# A minibinder for an ACT domain-containing protein

The target is an ACT domain-containing protein from an Elusimicrobiota bacterium.

Target sequence: MAKNKLVQYSVPLSNEPGALSKLTKTLAAEKINVTSFMSESLSDVAYFRFLAEESNNVKRLLEKSGYQAFETPAVDVELSNKPGELNRLAKALGEKGVNILNIYATANPGEYSGRVVLIVDQPEKAQPLLAKFSLNGGREVLTA

Starting binder: SRAERLAETAKRFLELEAQSQLNGPEFAQWFQKKLEKSMKRHPDDPEMQAALQEAYDLAEEFLKNN

Predicted starting complex, target first:
């Protein structure tokens, strides 16, 4: 089986009403399933950042629709839902000097674990640390 | 001032985004185009021009080294 590559997509948008709905309409038309997202404004630029299921060709599809899209390597871990596990992970990353830039996490009631996706400044340093916390093994970091 | 805050924000944004992206040079070039457009929208604001030019030059330095 081919290994999945995981990236965060970042799409700069105008700070206009309806800009996000137009983007999400495009994502829906291309059958891109956004699993997590965030919005961030910096100066005159709003960024819509997201993760997607089966994320092959997302950048190209967005560019064909007239958007700019940028990819950032992401790392993930299937983390136990026990109290304190996220804190232990964050502490291990901090002790190795890895900064967490963004986190995507979903709590699923009744499940023993959940997926945590991290954007870090040093993904190759983070990957081996995440493997120590993983219940399902980590995914490889997508590199250019 | 507003111009100084814009310049500081733009510099931090460039540093964080360009280095973390798989498409760093593409991002830097896109960012320069946005700065050029902003300069054209503020032709009579020398503080804004200087702040935007400083951010532009940082992106140019990134492109020279990558």
């Amino acid at each position: 089986m081919a290994k999945n590559k995981l990236v965060q997509y970042s799409v700069p948008l105008s700070n206009e009403p309806g800009a996000l709905s137009k983007l999400t309409k495009t994502l829906a038309a291309e059958k891109i399933n956004v699993t997590s997202f965030m919005s961030e404004s910096l100066s005159d630029v709003a960024y819509f950042r997201f993760l997607a299921e089966e994320s092959n060709n997302v950048k190209r599809l967005l560019e064909k629709s007239g958007y700019q899209a940028f990819e950032t390597p992401a790392v993930d871990v299937e983390l136990s839902n026990k109290p304190g596990e996220l804190n232990r992970l964050a502490k291990a990353l901090g002790e190795k000097g890895v900064n967490i830039l963004n986190i995507y996490a979903t709590a699923n009631p009744g499940e023993y674990s959940g997926r945590v996706v991290l954007i870090v400044d040093q993904p190759e340093k983070a990957q081996p640390l995440l493997a120590k916390f993983s219940l399902n093994g980590g995914r490889e970091v997508l590199t250019a | 001032s507003r111009a100084e805050r814009l310049a500081e924000t733009a510099k931090r944004f460039l540093e964080l985004e360009a280095q973390s992206q798989l498409n760093g040079p593409e991002f830097a070039q896109w960012f320069q185009k946005k700065l050029e457009k902003s300069m054209k929208r503020h032709p009579d604001d020398p503080e804004m021009q200087a702040a935007l030019q400083e951010a532009y030059d940082l992106a140019e330095e990134f492109l020279k080294n990558n």

Every structure and binding effect here, however plausible, is a prediction and not a measurement.

## The edges and the L42–Y47 patch

The first mutant is E26R+S38H, both in the binder's second helix. E26 forms a salt bridge with the target's K59, lies near its E63 and rests on its F70, while S38 has no steady partner. With E26R+S38H in place, predicted binding falls, so the starting design remains the incumbent, the best so far. No reliable pose emerges. Arginine may be repelled by K59, though the histidine could also contribute.

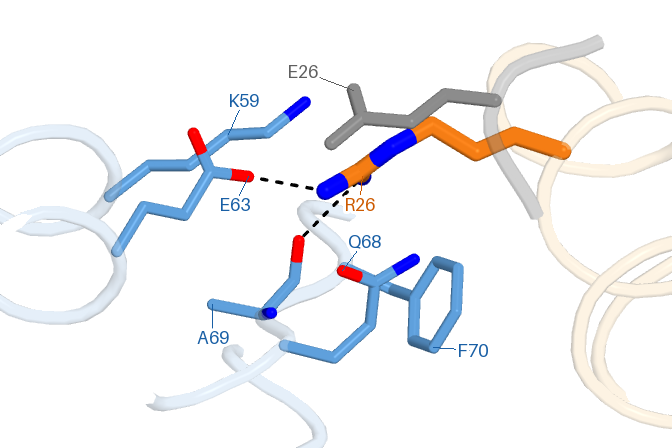
E26R near target K59, E63 and F70, with the old side chain gray, the new one orange and target residues blue. Each close-up shows one of several predicted models, with close polar atoms joined by dashes; the description keeps to bonds found in a majority of the models.

F13Q changes a first-helix ring that packs against the target's L42 and Y47. The mutant behaves as the incumbent's equal in predicted binding and is not kept. Its pose is uncertain, so the contacts cannot explain why losing the ring is tolerated.

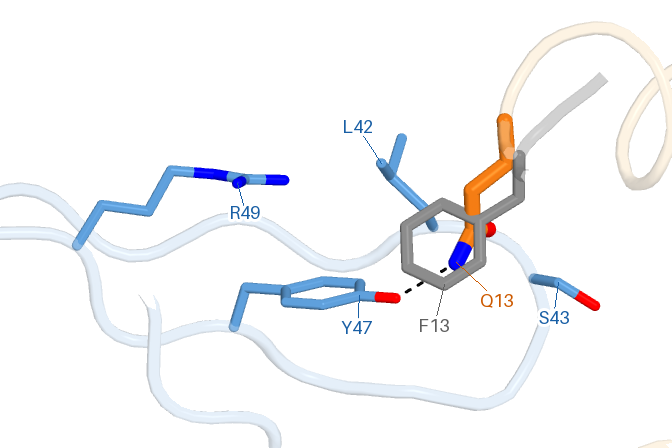
F13Q beside target L42, Y47 and R49.

L6N+S20L alters both ends of the first helix. L6 has no steady contact, and S20 grazes the target's T72 and P73. When the pair enters the incumbent, predicted binding declines. The mutant cannot be placed with confidence, but asparagine is a poor helix former and leucine may crowd the edge.

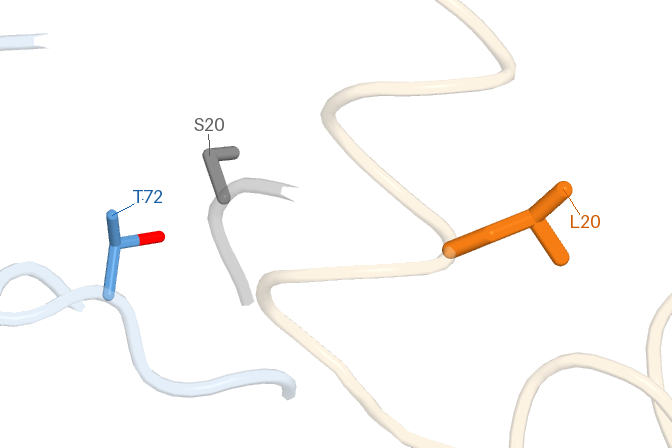
S20L near target T72, with the mutant laid onto the earlier pose.

F13Y+S20P revisits the ring on the target's L42 and Y47 and the serine by its T72 and P73. Predicted binding worsens, again without a dependable pose. Proline may distort the helix end, although its effect cannot be separated from the tyrosine's.

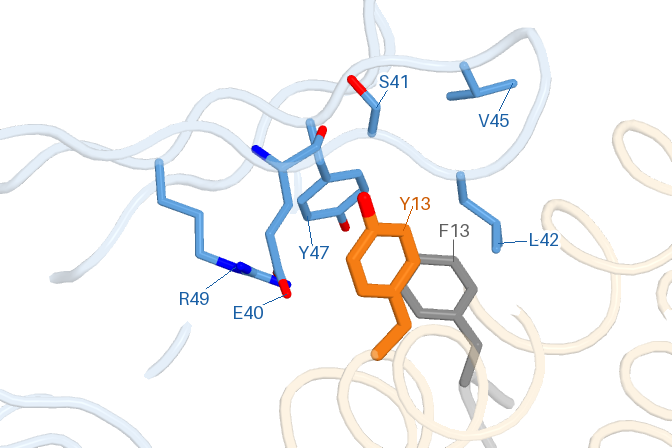
F13Y among target E40, L42, Y47 and R49.

E15K+K34H+K64A changes one residue in each helix, none with a steady target contact. With these in place, predicted binding rises, and the mutant becomes the incumbent. The pose shifts: K15 reaches the target's L101, while H34 packs against its L42, V45 and Y47 and hydrogen-bonds to Y47 and the L42 backbone. A64 makes no steady contact. The binder's R12 gains a salt bridge to target E40, though its Q21 and L22 give up some contacts. Histidine's mix of flat ring and polar atoms plausibly suits this patch, but the credit belongs to the set.

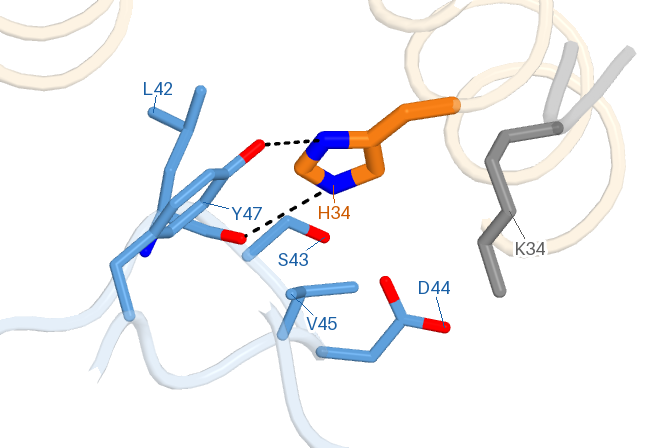
K34H beside target L42, V45 and Y47.

## The surface around F70

Q21T+W30Y pairs a loop residue that now lacks a steady partner with a second-helix tryptophan lying on the target's P12, Y47, Q68 and F70. The mutant behaves as an improved binder in the prediction and takes over. Y30 keeps the same partners, and T21 has no steady ones. A smaller ring may sit more comfortably, or threonine may help shape the loop.

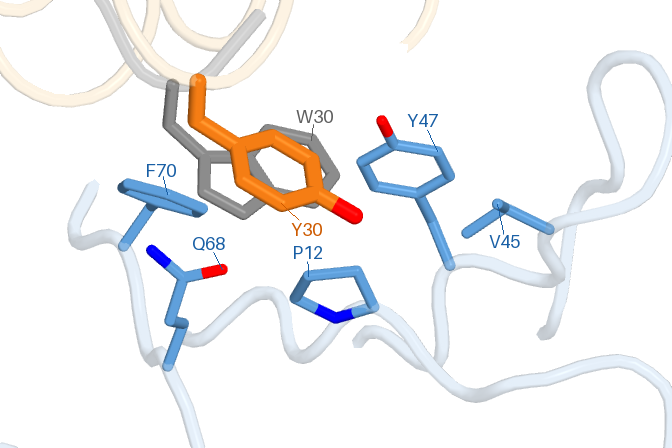
W30Y among target P12, Y47, Q68 and F70.

K15R+Y30I replaces the lysine on the target's L101 and the tyrosine spanning its P12, Y47, Q68 and F70. When both are introduced, predicted binding declines. R15 still touches L101, but I30 reaches only Q68 and F70, and the binder's L22 leaves target P73. A short, branched side chain probably cannot cover the surface that a ring does.

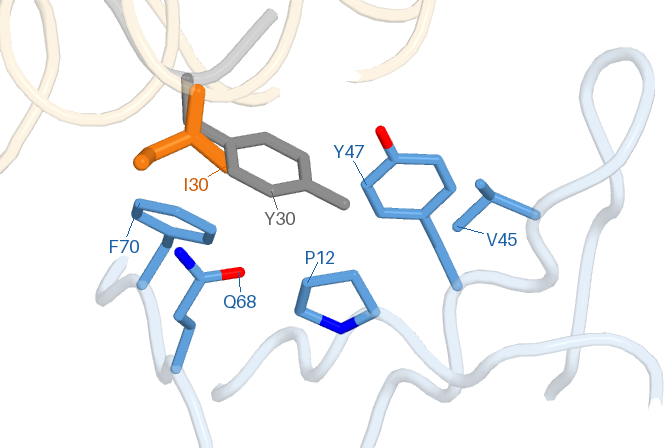
Y30I near target P12, Y47, Q68 and F70.

F27V, one helical turn away, removes a ring that packs on the target's Y47 and F70. Predicted binding worsens. Valine keeps F70 but loses Y47, and because this mutation comes alone, it suggests that the ring's reach matters.

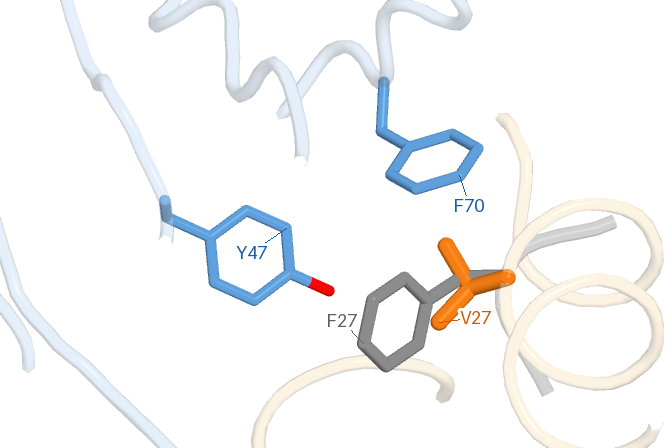
F27V beside target Y47 and F70.

## The first helix against E40, R49 and L101

K15V+L16G+E17G changes consecutive residues. K15 touches the target's L101, L16 packs on its L101 and I119, and E17 pairs with its R49 while hydrogen-bonding to its S10 and T72. With all three in place, predicted binding falls sharply. V15 and G17 have no steady partners, and G16 only brushes L101. Beyond the lost packing and salt bridge, adjacent glycines probably loosen the helix.

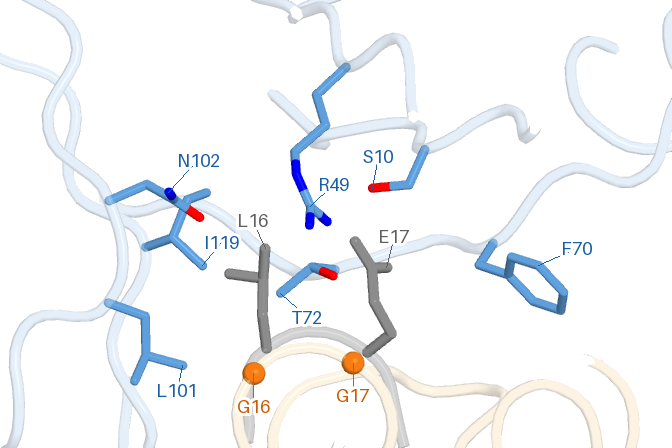
L16G and E17G facing target R49, T72, L101 and I119.

L16R puts a charge in place of the leucine on the target's L101 and I119. The mutant is predicted to be an improved binder and becomes the incumbent. R16 still packs on L101 and adds a salt bridge to the target's E40. Arginine offers both a greasy stem and a charged tip, which apparently outweighs losing I119 and approaching the target's positive R49.

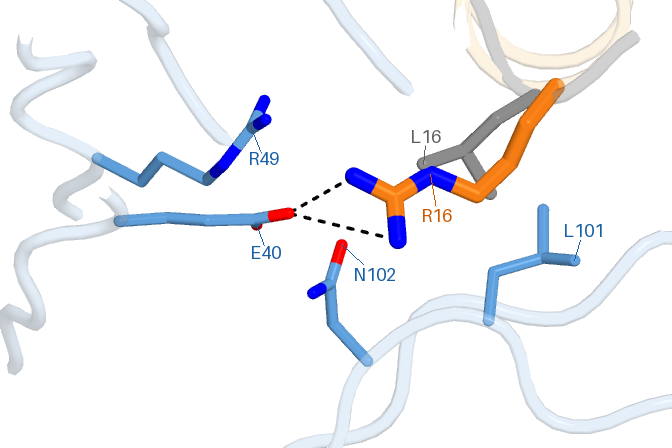
L16R near target E40, R49 and L101, with the old binder laid onto the new pose.

## The loop and its flanks

N23A+F27V+Y30V removes a hydrogen bond to the target's E71 backbone, a ring on its F70, and the ring across its P12, Y47, Q68 and F70. When these enter the incumbent, predicted binding declines steeply. No convincing pose remains. F27V was already costly alone, and shrinking both rings likely strips away much of the hydrophobic contact.

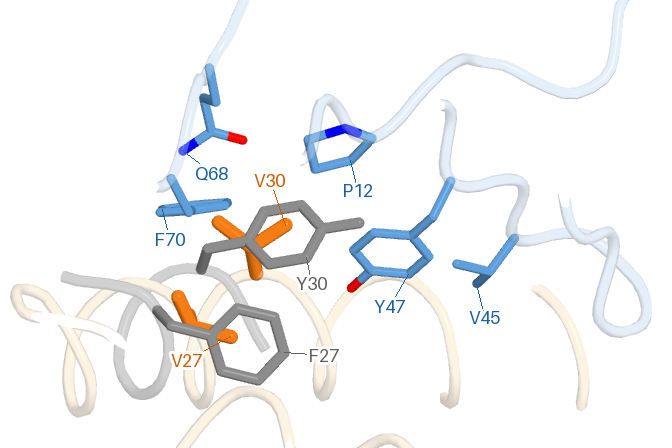
Y30V and F27V near target P12, Y47, Q68 and F70.

E17R+L22M changes the glutamate paired with the target's R49 and a loop leucine that packs on its E71 and P73 and bonds backbone to backbone with E71. Predicted binding worsens greatly, and the pose is unresolved. Methionine could in principle keep the backbone bond, so setting arginine against R49 is the likelier cause, though untested alone.

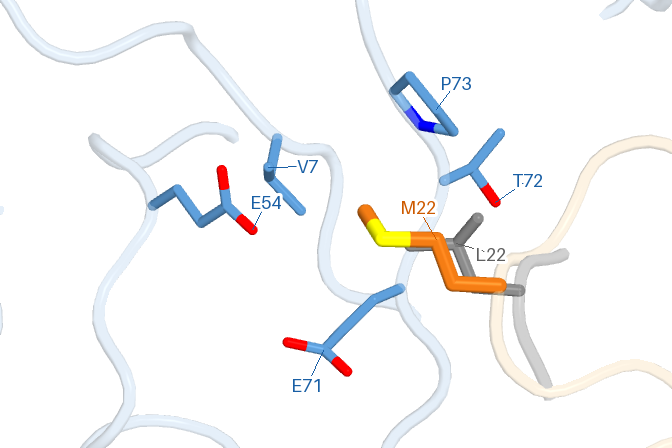
L22M near target E71, T72 and P73.

S20M+F27Y enlarges a serine that skims the target's T72, P73 and L101, and adds a hydroxyl to the ring on its F70. With both in place, predicted binding falls. Yet M20 packs on target T72, L101 and D121, and Y27 keeps F70 and hydrogen-bonds to Y47. The binder's Y30 loses its packing on Y47, so the new contacts may come at the expense of a better fit.

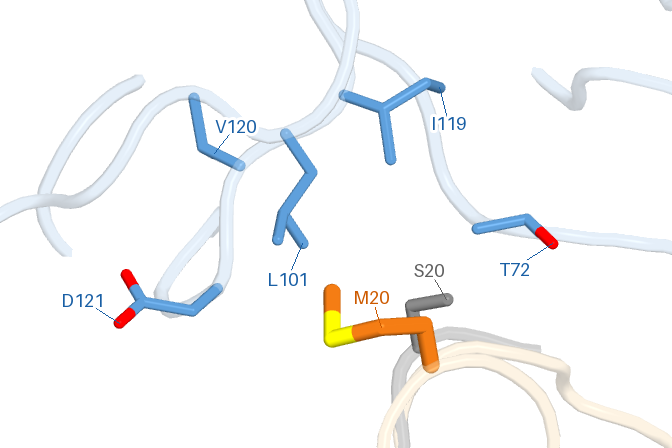
S20M near target T72, L101 and D121.

F27D swaps the ring on the target's F70 for a short acid. The mutant behaves as a severely compromised binder in the prediction, with no trustworthy pose. Aspartate offers little packing surface, and shielding its charge from water against F70 would probably be costly.

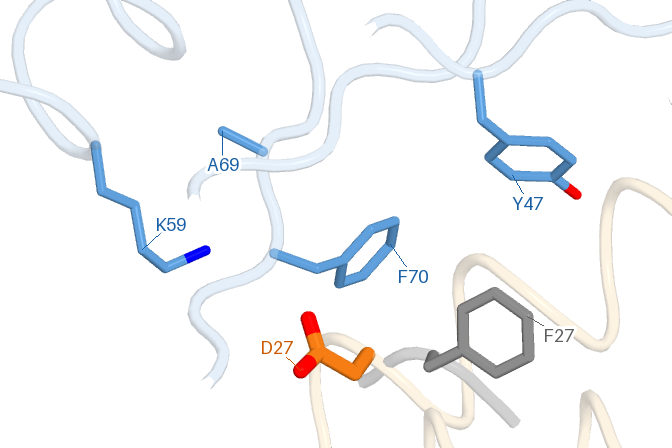
F27D near target Y47 and F70, with the mutant laid onto the earlier pose.

## From P12 to the S43–D44 turn

Y30F+S38M takes the hydroxyl off the ring on the target's P12, Y47, Q68 and F70, and lengthens a serine with no steady partner. When the pair is introduced, predicted binding improves, giving a new incumbent. F30 keeps the same neighbors, and M38 packs on the target's S43. The binder's F13 also gains target E40, its H34 packs on L42, and its E26 hydrogen-bonds to Q68. Either a less polar ring or methionine's longer reach could be responsible.

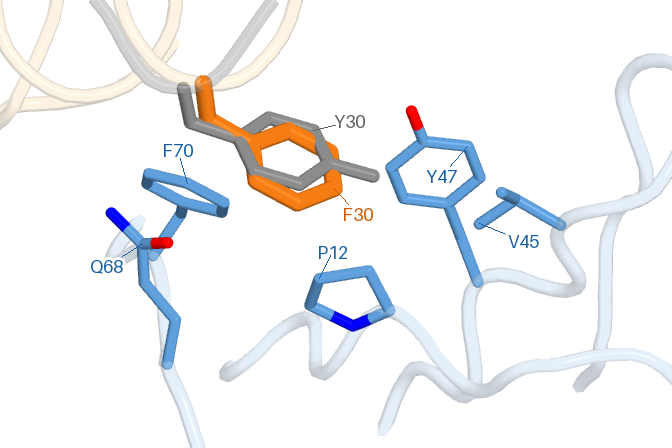
Y30F among target P12, Y47, Q68 and F70.

F13Y+R16L+R41A changes the ring on the target's E40, L42 and Y47, the arginine on its E40 and L101, and a second-helix arginine that pairs with its D44 and hydrogen-bonds to its S43. Predicted binding worsens sharply. Y13 trades E40 packing for a hydrogen bond to target R49, L16 keeps only L101, and A41 has no steady contact. The lost salt bridges probably matter, in keeping with the earlier gain from L16R.

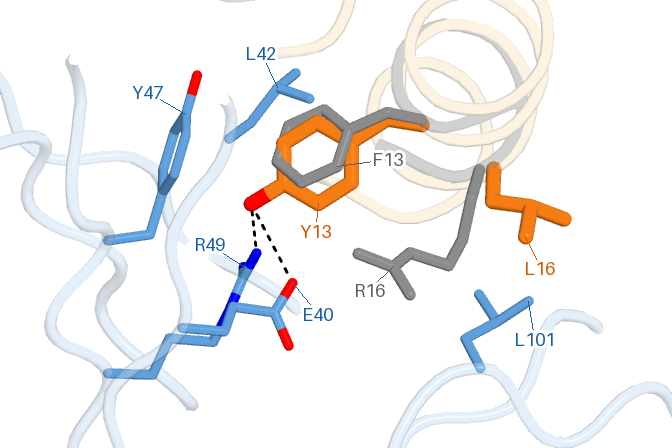
F13Y and R16L facing target E40, L42, Y47, R49 and L101.

R16A+H34D removes the arginine on the target's E40 and L101, along with the histidine that packs on its L42 and V45 and hydrogen-bonds to its D44 and Y47. With these in place, predicted binding falls steeply. A16 retains only L101, and D34 only the bond to Y47, with its negative charge possibly unwelcome near D44. The binder's R12 pairs with E40 instead, evidently without making up the loss.

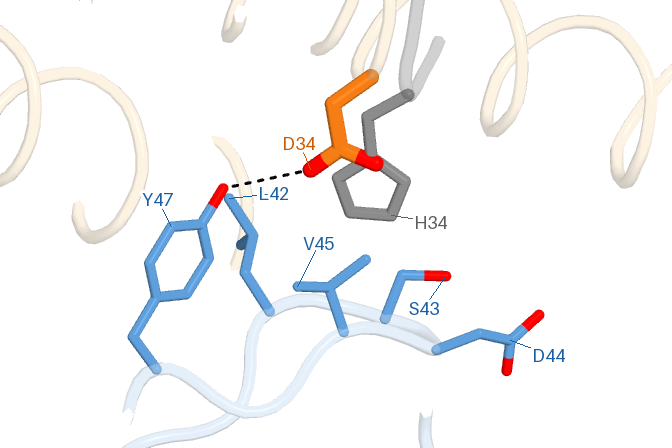
H34D beside target L42, D44, V45 and Y47.

## What this target wants

The best design overall is the incumbent formed by Y30F+S38M. It carries E15K+L16R+Q21T+W30F+K34H+S38M+K64A relative to the start, with far better predicted binding and a confidently modelled interface.

Final binder: SRAERLAETAKRFLKREAQSTLNGPEFAQFFQKHLEKMMKRHPDDPEMQAALQEAYDLAEEFLANN

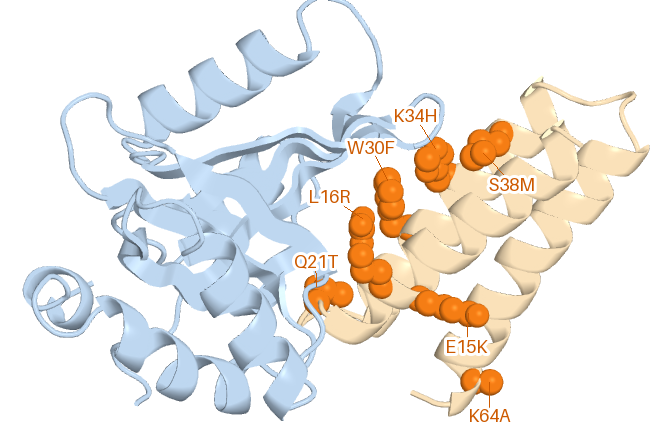
The final complex, with the target pale blue, the binder pale orange and side chains that differ from the start as orange spheres.

The predictions favor aromatic rings at binder positions 27 and 30, covering the target's P12, Y47 and F70, with phenylalanine at both in the best design. The binder's F13, F31 and H34 gather around target L42, with histidine supplying hydrogen bonds as well as packing and M38 extending the contact to target S43. F13's ring is the less certain requirement, since glutamine was tolerated early on.

Around this core, the predictions favor matched charges: binder R16 with target E40, binder E17 with target R49, binder E26 with target K59, and binder R41 with target D44. Only R16's benefit was isolated. The binder's loop, residues 21 to 23, holds the target's E71 backbone through hydrogen bonds.

The clearest thing to avoid is a small or acidic side chain at binder position 27. Evidence from combined mutations also argues against short branched residues at 30, charge reversals at 17 or 26, an acid at 34, glycines within the first helix, and bulky residues or proline at 20.